# Fitting an antibody to the RibT surface

A binder at this site on RibT, a protein from Lactobacillaceae, faces mixed chemistry: acidic, basic and hydrophobic side chains spread over helices, strands and loops. Covering a hydrophobic group is usually favorable, but covering a charge strips away water that something must replace.

The target sequence, possibly a single domain of the protein: MLLKYRTDYEKVAMGLLSFVPTLKKIDRLQAELQWYQESDQRQLLLWKDLNQDFSGIVGVEFRPGFVIVELIALTPAVRDTNQTTTILDELADMYPDDKLMGTLATTKVIAKWERAHDGK

The starting antibody Fv: VH: EVQLVQSGAEVKKPGSSVKVSCKASGGTFSNVYISWVRQAPGQGLEWMGVINFSNGKANYAQKFQGRVTITADESTSTAYMELSSLRSEDTAVYYCARTDFVSGAYSYLAYWGQGTLVTVSS VL: NFMLTQPHSVSESPGKTVTISCTRSSGSIDDYYVQWYQQRPGSAPTTVIYDDDKRPSGVPDRFSGSIDSSSNSASLTISGLKTEDEADYYCQSDYNSPPYEVFGGGTKLTVL

A model of the two together, with the target as the first chain:
Amino acid sequence: MLLKYRTDYEKVAMGLLSFVPTLKKIDRLQAELQWYQESDQRQLLLWKDLNQDFSGIVGVEFRPGFVIVELIALTPAVRDTNQTTTILDELADMYPDDKLMGTLATTKVIAKWERAHDGK
Amino acid sequence: EVQLVQSGAEVKKPGSSVKVSCKASGGTFSNVYISWVRQAPGQGLEWMGVINFSNGKANYAQKFQGRVTITADESTSTAYMELSSLRSEDTAVYYCARTDFVSGAYSYLAYWGQGTLVTVSS
Amino acid sequence: NFMLTQPHSVSESPGKTVTISCTRSSGSIDDYYVQWYQQRPGSAPTTVIYDDDKRPSGVPDRFSGSIDSSSNSASLTISGLKTEDEADYYCQSDYNSPPYEVFGGGTKLTVL
Repeated sequence: MLLKYRTDYEKVAMGLLSFVPTLKKIDRLQAELQWYQESDQRQLLLWKDLNQDFSGIVGVEFRPGFVIVELIALTPAVRDTNQTTTILDELADMYPDDKLMGTLATTKVIAKWERAHDGK
Repeated sequence: EVQLVQSGAEVKKPGSSVKVSCKASGGTFSNVYISWVRQAPGQGLEWMGVINFSNGKANYAQKFQGRVTITADESTSTAYMELSSLRSEDTAVYYCARTDFVSGAYSYLAYWGQGTLVTVSS
Repeated sequence: NFMLTQPHSVSESPGKTVTISCTRSSGSIDDYYVQWYQQRPGSAPTTVIYDDDKRPSGVPDRFSGSIDSSSNSASLTISGLKTEDEADYYCQSDYNSPPYEVFGGGTKLTVL
């Protein structure tokens, strides 16, 4: 289940973001978190698994007609499962009037997800 | 057709700065990225950084952090790369490359500029 | 971060087939697209393969790209080698957010 970031989630969000290799240093984590907070066109979403554990984080930027998926990070416990597909399904359901689009780094993951939904 | 036209060759002294321009045409600007890549004589391609035209967010290779600034002017479809505190090791051809992610196609097709030779000599 | 490792040079005779490897040091190659660039002496690079295995318009179908998940590597295969294929070849892939592009060290292809 995707939950919009709130300031009381800061420690959990930084922990999840630290699984992005370029964000392991504290100053980079704080800067990334602040980048999402500086605009209402940017959103962090935390993902709770079926065990009610925060096991993923998604960063998005909104554009006319699109939700740009800036990052997806999963804990090691769920990284090798279908949870990326589940998260993207939930994200698409949350923003049904917009198309999901990737960045340089997320484009292949989005393309794989979109191909699985091509028949619908 | 996408075309990238870069500014002309420059000769610089050590310690100065250089600003190279890259004018992009074609495509949309909703998801245009411009990367900067350099090549020293006889060497391979070295990524310097990238800018997202739509939000102005730049990301830099760690090697160039603090010396490079990449900017965009959306009104003229022009990206700029400025490298400061030049050394002789910065002598290279500087390329820009454009990557689009528009129209629902998740395509990573890059279009390259012609290159800009920057020579740093004392 | 990660590296892309290519052989320094390869050579082969006209009409033959060559394969240039590109091995990713960390992260799954399946999660990020691989591009291949050709650079002839004195020229800017040009794209010969993008998105792992797609050819831009004008690139002959004797150029092909592939991914091998088990070795965490990509390959550029050039069949029916011609003397005009003699060039430097670079692979490139990404590292996710914020975007971070990585080039392989390059491979000099000699057509003998």

All structures and binding effects described here are computed predictions, not experimental measurements. Numbering is sequential along each chain and follows no antibody scheme. Binder residues are marked VH or VL, and each variant is compared with the parent, the best design so far.

## 1. VL Y33T

VL Tyr33, in CDR-L1, rests against the target's helical Thr107 and Lys108. What happens when threonine takes its place?

Predicted affinity decreases sharply, and the parent stays. The variant has no reliably modelled binding position. A short, branched side chain probably cannot cover the helix as the aromatic ring does.

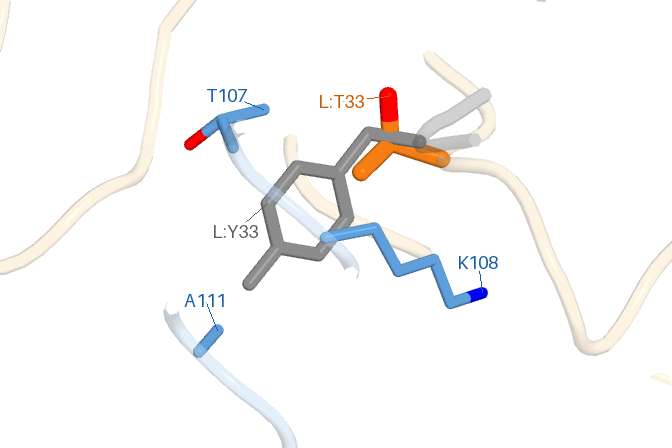
VL Y33T, with the old side chain in gray, the new one in orange, and target Thr107, Lys108 and Ala111 in blue. Dashes in these pictures mark polar contacts in a single prediction; the discussion ignores those that don't recur across predictions.

## 2. VH K57L

VH Lys57, in CDR-H2, forms a salt bridge with target Glu32 and lies against target Trp35. How does leucine fare here?

The variant is far inferior by the score and is dropped. Its placement on the target is uncertain. Leucine offers hydrocarbon but no positive charge, so losing the salt bridge is the likely cost.

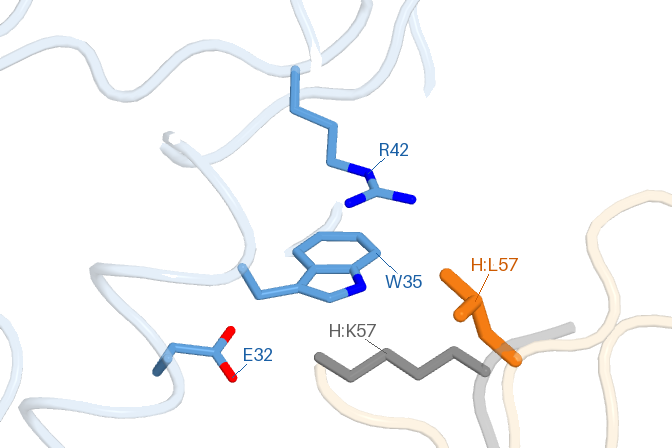
VH K57L, overlaid on the parent's pose, with target Glu32, Trp35 and Arg42.

## 3. VL S97Y

VL Ser97, in CDR-L3, hydrogen-bonds to the backbone of target Glu70 and touches neighboring Leu71. What does the much larger tyrosine do?

Predicted affinity increases, and this variant becomes the parent. VL Tyr97 contacts target Leu23, Glu32, Glu70 and Leu71, with a hydrogen bond to Glu32 and a backbone hydrogen bond to Thr22. Some CDR-H3 contacts also shift. The ring seems to fill space that serine leaves empty while still presenting a hydroxyl.

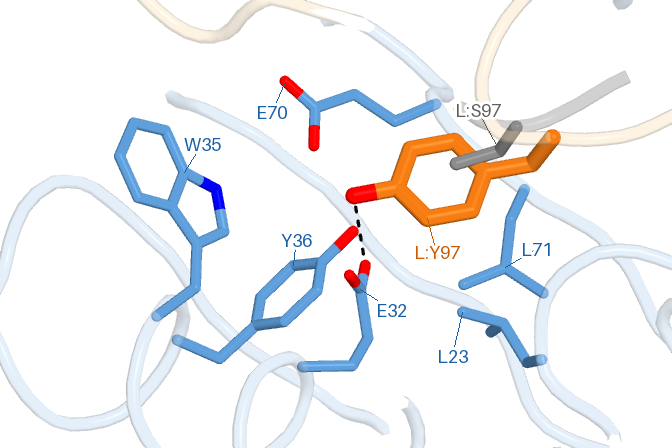
VL S97Y among target Leu23, Glu32, Tyr36, Glu70 and Leu71.

## 4. VH Y106S

VH Tyr106, in CDR-H3, touches target Met101, Ile110, Ala111 and Glu114, and has backbone-mediated hydrogen bonds with Leu100 and Thr107. What follows from trimming it to serine?

Predicted affinity is essentially unchanged, and the parent is retained. VH Ser106 touches only target Thr107, keeping that backbone hydrogen bond. The ring's contacts apparently bring little net benefit, although the contacts themselves do not reveal why.

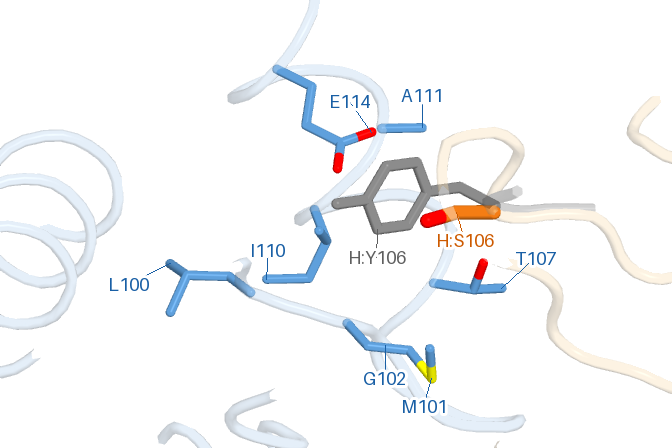
VH Y106S with target Leu100, Met101, Thr107, Ile110, Ala111 and Glu114.

## 5. VL D52E

VL Asp52, in CDR-L2, makes a salt bridge with target Lys108. How does glutamate, with the same charge and an extra methylene, compare?

It is far inferior by the score, so aspartate stays. No dependable model of the complex emerges. Since the charge is conserved, the pairing may depend on the shorter side chain's geometry.

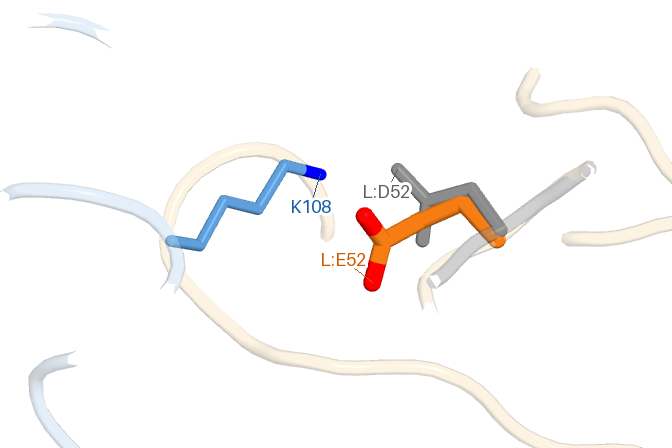
VL D52E, overlaid on the parent's pose, with target Lys108.

## 6. VH F101L and Y106S

In CDR-H3, VH Phe101 lies along target Met101 through Leu104, while VH Tyr106 reaches target Leu100, Met101 and the helix from Thr107 to Glu114. What results from swapping them for leucine and serine, respectively?

The pair is superior by the score, and both swaps carry forward. VH Leu101 sits against target Thr103 and Leu104, and VH Ser106 hydrogen-bonds to target Thr107. Because Y106S alone is neutral in the same parent, the gain points to leucine, at least alongside serine. It may fit this loop more comfortably than a rigid ring.

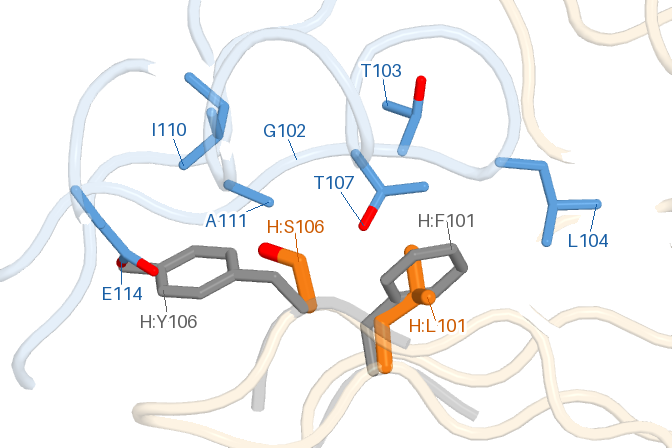
VH F101L and Y106S with target Thr103, Leu104, Thr107, Ala111 and Glu114.

## 7. VL D31S

VL Asp31, in CDR-L1, only grazes target Lys108. What is the effect of an uncharged serine?

Predicted affinity holds about level, and the swap is not kept. Serine likewise just brushes the lysine, and VL Tyr95 loses contact with target Thr22. This charge is probably too peripheral to matter much.

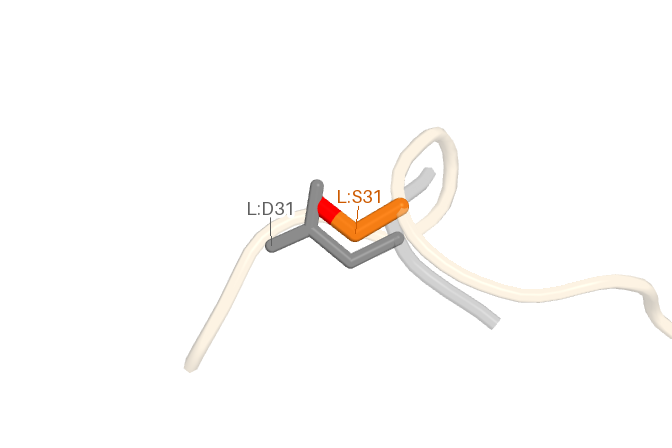
VL D31S, with no target residue near enough to be drawn.

## 8. VL Y33F

VL Tyr33 still lies against target Thr107 and Lys108. What happens when phenylalanine replaces it, removing only the hydroxyl?

Predicted affinity increases, giving a new parent. VL Phe33 keeps those contacts and adds target Ala111, which VH Ser106 now touches too. Together with the threonine variant, this suggests that the ring is what counts and that a nonpolar tip better suits the alanine's surroundings.

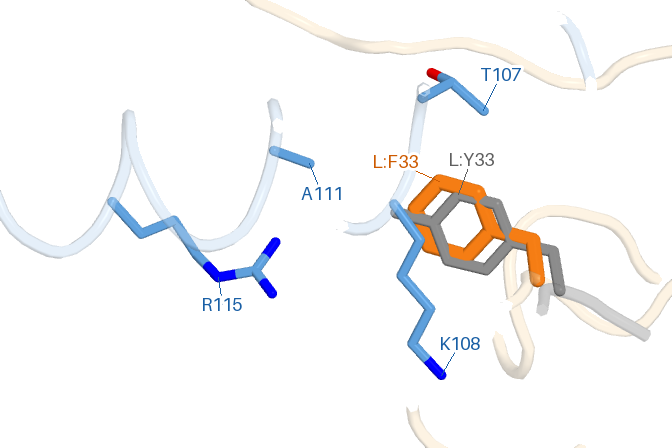
VL Y33F beside target Thr107, Lys108, Ala111 and Arg115.

## 9. VL Y97D

VL Tyr97 now contacts target Val20, Leu23, Glu32, Glu70 and Leu71, with hydrogen bonds to Glu32 and Tyr36 and a backbone one to Thr22. How does aspartate perform here?

The variant is inferior by the score, and tyrosine remains. VL Asp97 keeps the backbone bond and still touches target Glu70 and Leu71, but loses the ring's other contacts, while a few contacts elsewhere shift. Its negative charge sits near target Glu32 and Glu70, so repulsion probably adds to the cost of lost packing.

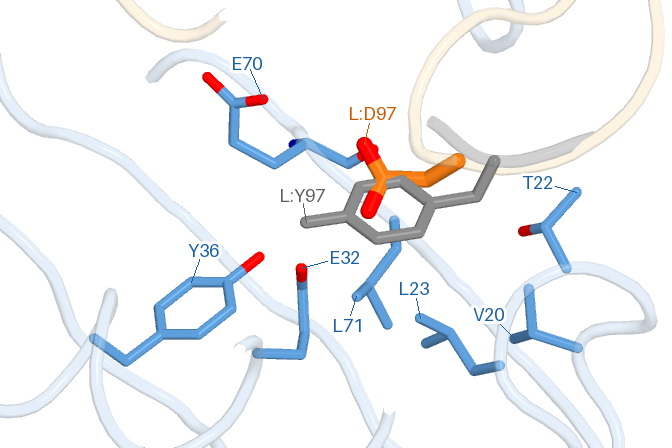
VL Y97D among target Val20, Leu23, Glu32, Tyr36, Glu70 and Leu71.

## 10. VH Y33L

VH Tyr33, in CDR-H1, covers the target's loop residues Thr103 and Leu104. What does leucine do in its place?

Predicted affinity decreases steeply, and the parent stands. The variant cannot be placed on the target with confidence. Hydrophobicity alone seems insufficient, though this swap cannot separate the roles of the ring and its hydroxyl.

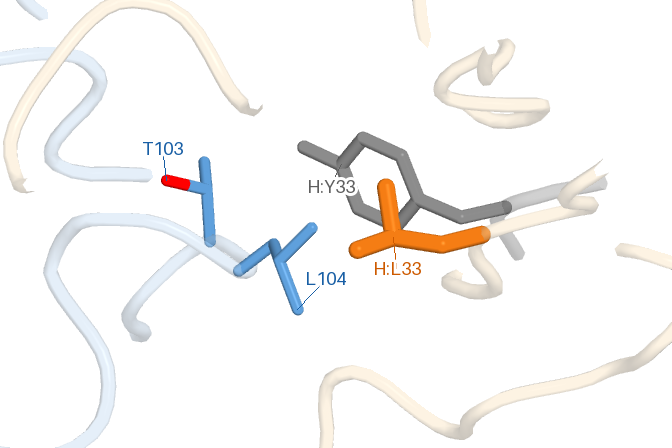
VH Y33L beside target Thr103 and Leu104.

## 11. VH K57R

VH Lys57 still pairs with target Glu32 and leans on target Trp35. How does arginine compare?

Arginine is superior by the score and joins the parent. It has the same salt bridge and tryptophan contact, so no new partner explains the gain. Its flat guanidinium group may engage the carboxylate or the indole ring more effectively.

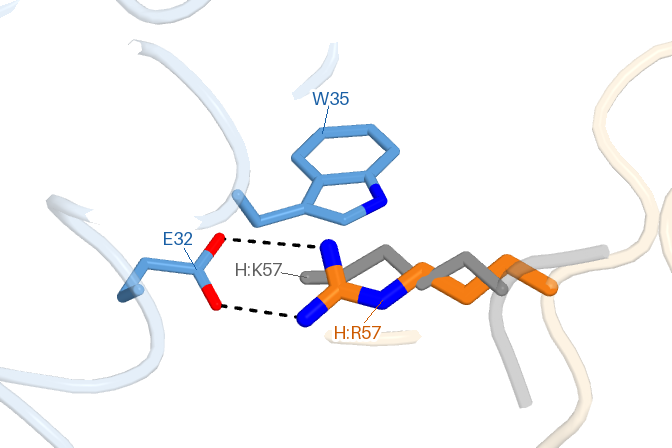
VH K57R with target Glu32 and Trp35.

## 12. VH Y108L

VH Tyr108, in CDR-H3, touches target Leu104. What comes of exchanging it for leucine?

The variant roughly ties with the parent by the score and is not adopted. VH Leu108 still meets target Leu104 and adds Thr107, while VL Phe33 loses target Ala111. Either side chain appears to supply enough nonpolar surface.

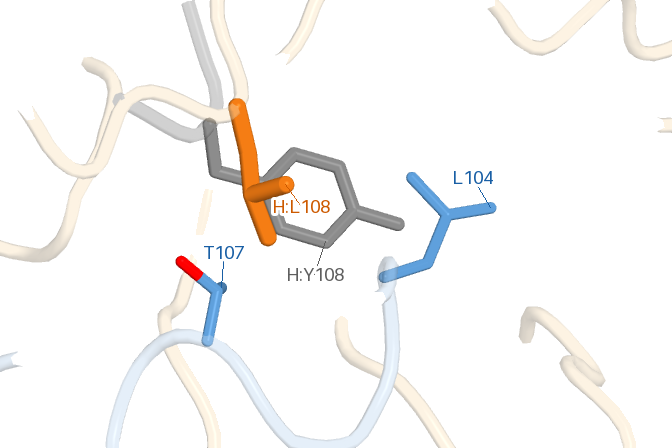
VH Y108L beside target Leu104 and Thr107.

## 13. VH L101F and S106P

VH Leu101 contacts target Thr103, Leu104 and Thr107, while VH Ser106 skims target Thr107 and Ala111. What happens with phenylalanine at the first position and proline at the second?

Predicted affinity decreases, and neither swap is kept. VH Phe101 adds target Met101, and VH Pro106 meets target Ala111 and Glu114, so the contacts do not explain the loss. Restoring phenylalanine may undo the earlier gain, or proline may constrain the loop; this variant isolates neither effect.

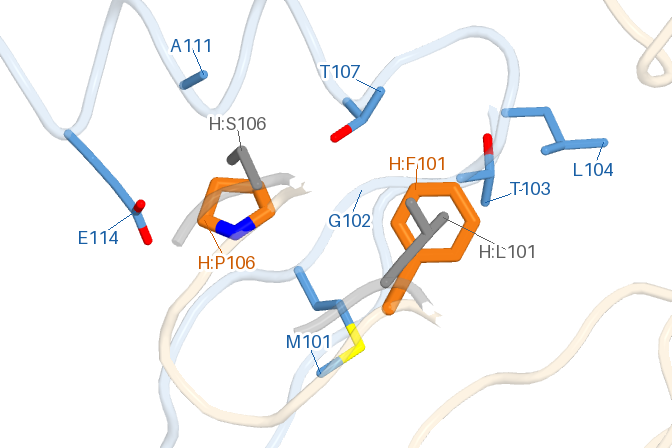
VH L101F and S106P with target Met101, Thr103, Leu104, Thr107, Ala111 and Glu114.

## 14. VH R57L

VH Arg57 bridges to target Glu32 and rests on target Trp35. How does leucine fare in the present parent?

It is far inferior by the score, and arginine stays. As with K57L, no trustworthy bound arrangement is found. The gains elsewhere apparently cannot compensate for removing the positive charge.

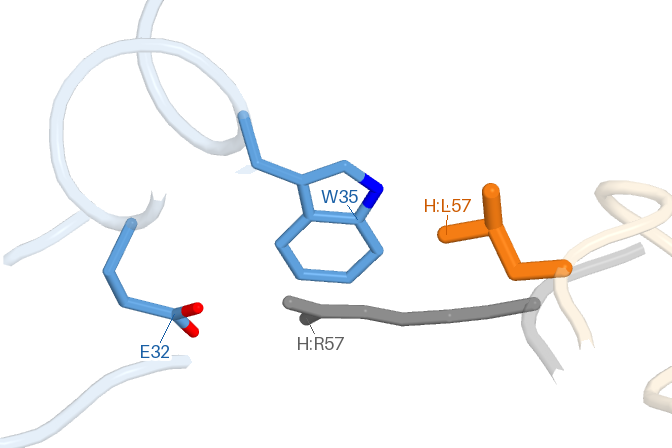
VH R57L, overlaid on the parent's pose, with target Glu32 and Trp35.

## 15. VL Y97N

VL Tyr97 sits among target Val20, Leu23, Glu70 and Leu71 and hydrogen-bonds with Thr22, Glu32 and Tyr36. What does neutral, polar asparagine do here?

Predicted affinity decreases, so tyrosine is retained. VL Asn97 keeps the backbone bond to target Thr22, hydrogen-bonds to the backbone of Glu70, and touches Glu70 and Leu71. Serine, aspartate and asparagine all trail tyrosine, which suggests that size and reach matter even without charge repulsion.

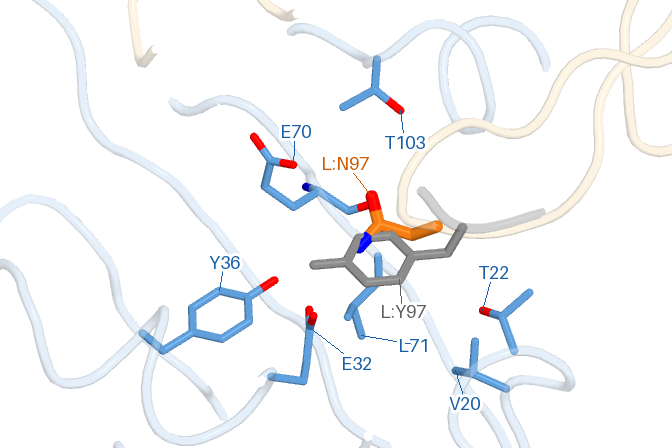
VL Y97N among target Val20, Thr22, Glu32, Tyr36, Glu70 and Leu71.

## The resulting design

The best design is variant 11, carrying VH K57R, F101L and Y106S with VL Y33F and S97Y. Its predicted affinity is far above the starting antibody's, and its interface is modelled with confidence.

Its sequence: VH: EVQLVQSGAEVKKPGSSVKVSCKASGGTFSNVYISWVRQAPGQGLEWMGVINFSNGRANYAQKFQGRVTITADESTSTAYMELSSLRSEDTAVYYCARTDLVSGASSYLAYWGQGTLVTVSS VL: NFMLTQPHSVSESPGKTVTISCTRSSGSIDDYFVQWYQQRPGSAPTTVIYDDDKRPSGVPDRFSGSIDSSSNSASLTISGLKTEDEADYYCQSDYNYPPYEVFGGGTKLTVL

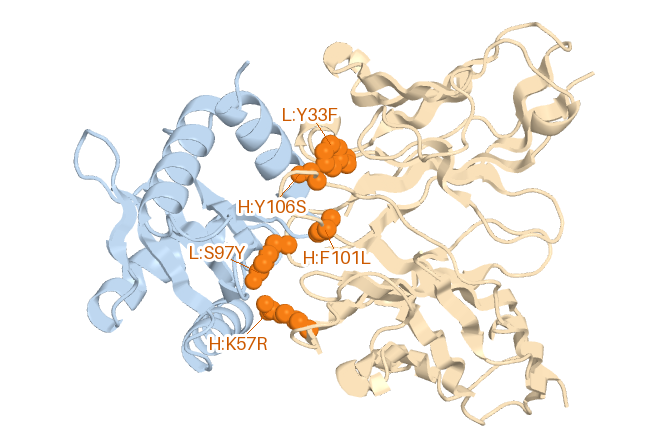
The whole final complex, with the target in pale blue, the binder in pale orange, and side chains that differ from the start as orange spheres.

## What RibT wants from a binder

The predictions favor a positive charge at VH 57, preferably arginine, against target Glu32 and Trp35, and aspartate at VL 52 opposite target Lys108. They also favor well-placed rings: phenylalanine at VL 33 on the target's Thr107 helix, tyrosine at VH 33 over target Thr103 and Leu104, and tyrosine at VL 97, where hydrophobic packing and hydrogen bonding are both available.

In CDR-H3, the preferred combination is leucine at VH 101, against target Leu104, with serine at VH 106. VH 108 tolerates leucine, and VL 31 tolerates serine.

The predictions argue against leucine at VH 57 or VH 33, threonine at VL 33, a longer acid at VL 52, small polar or acidic residues at VL 97, and phenylalanine at VH 101 combined with proline at VH 106.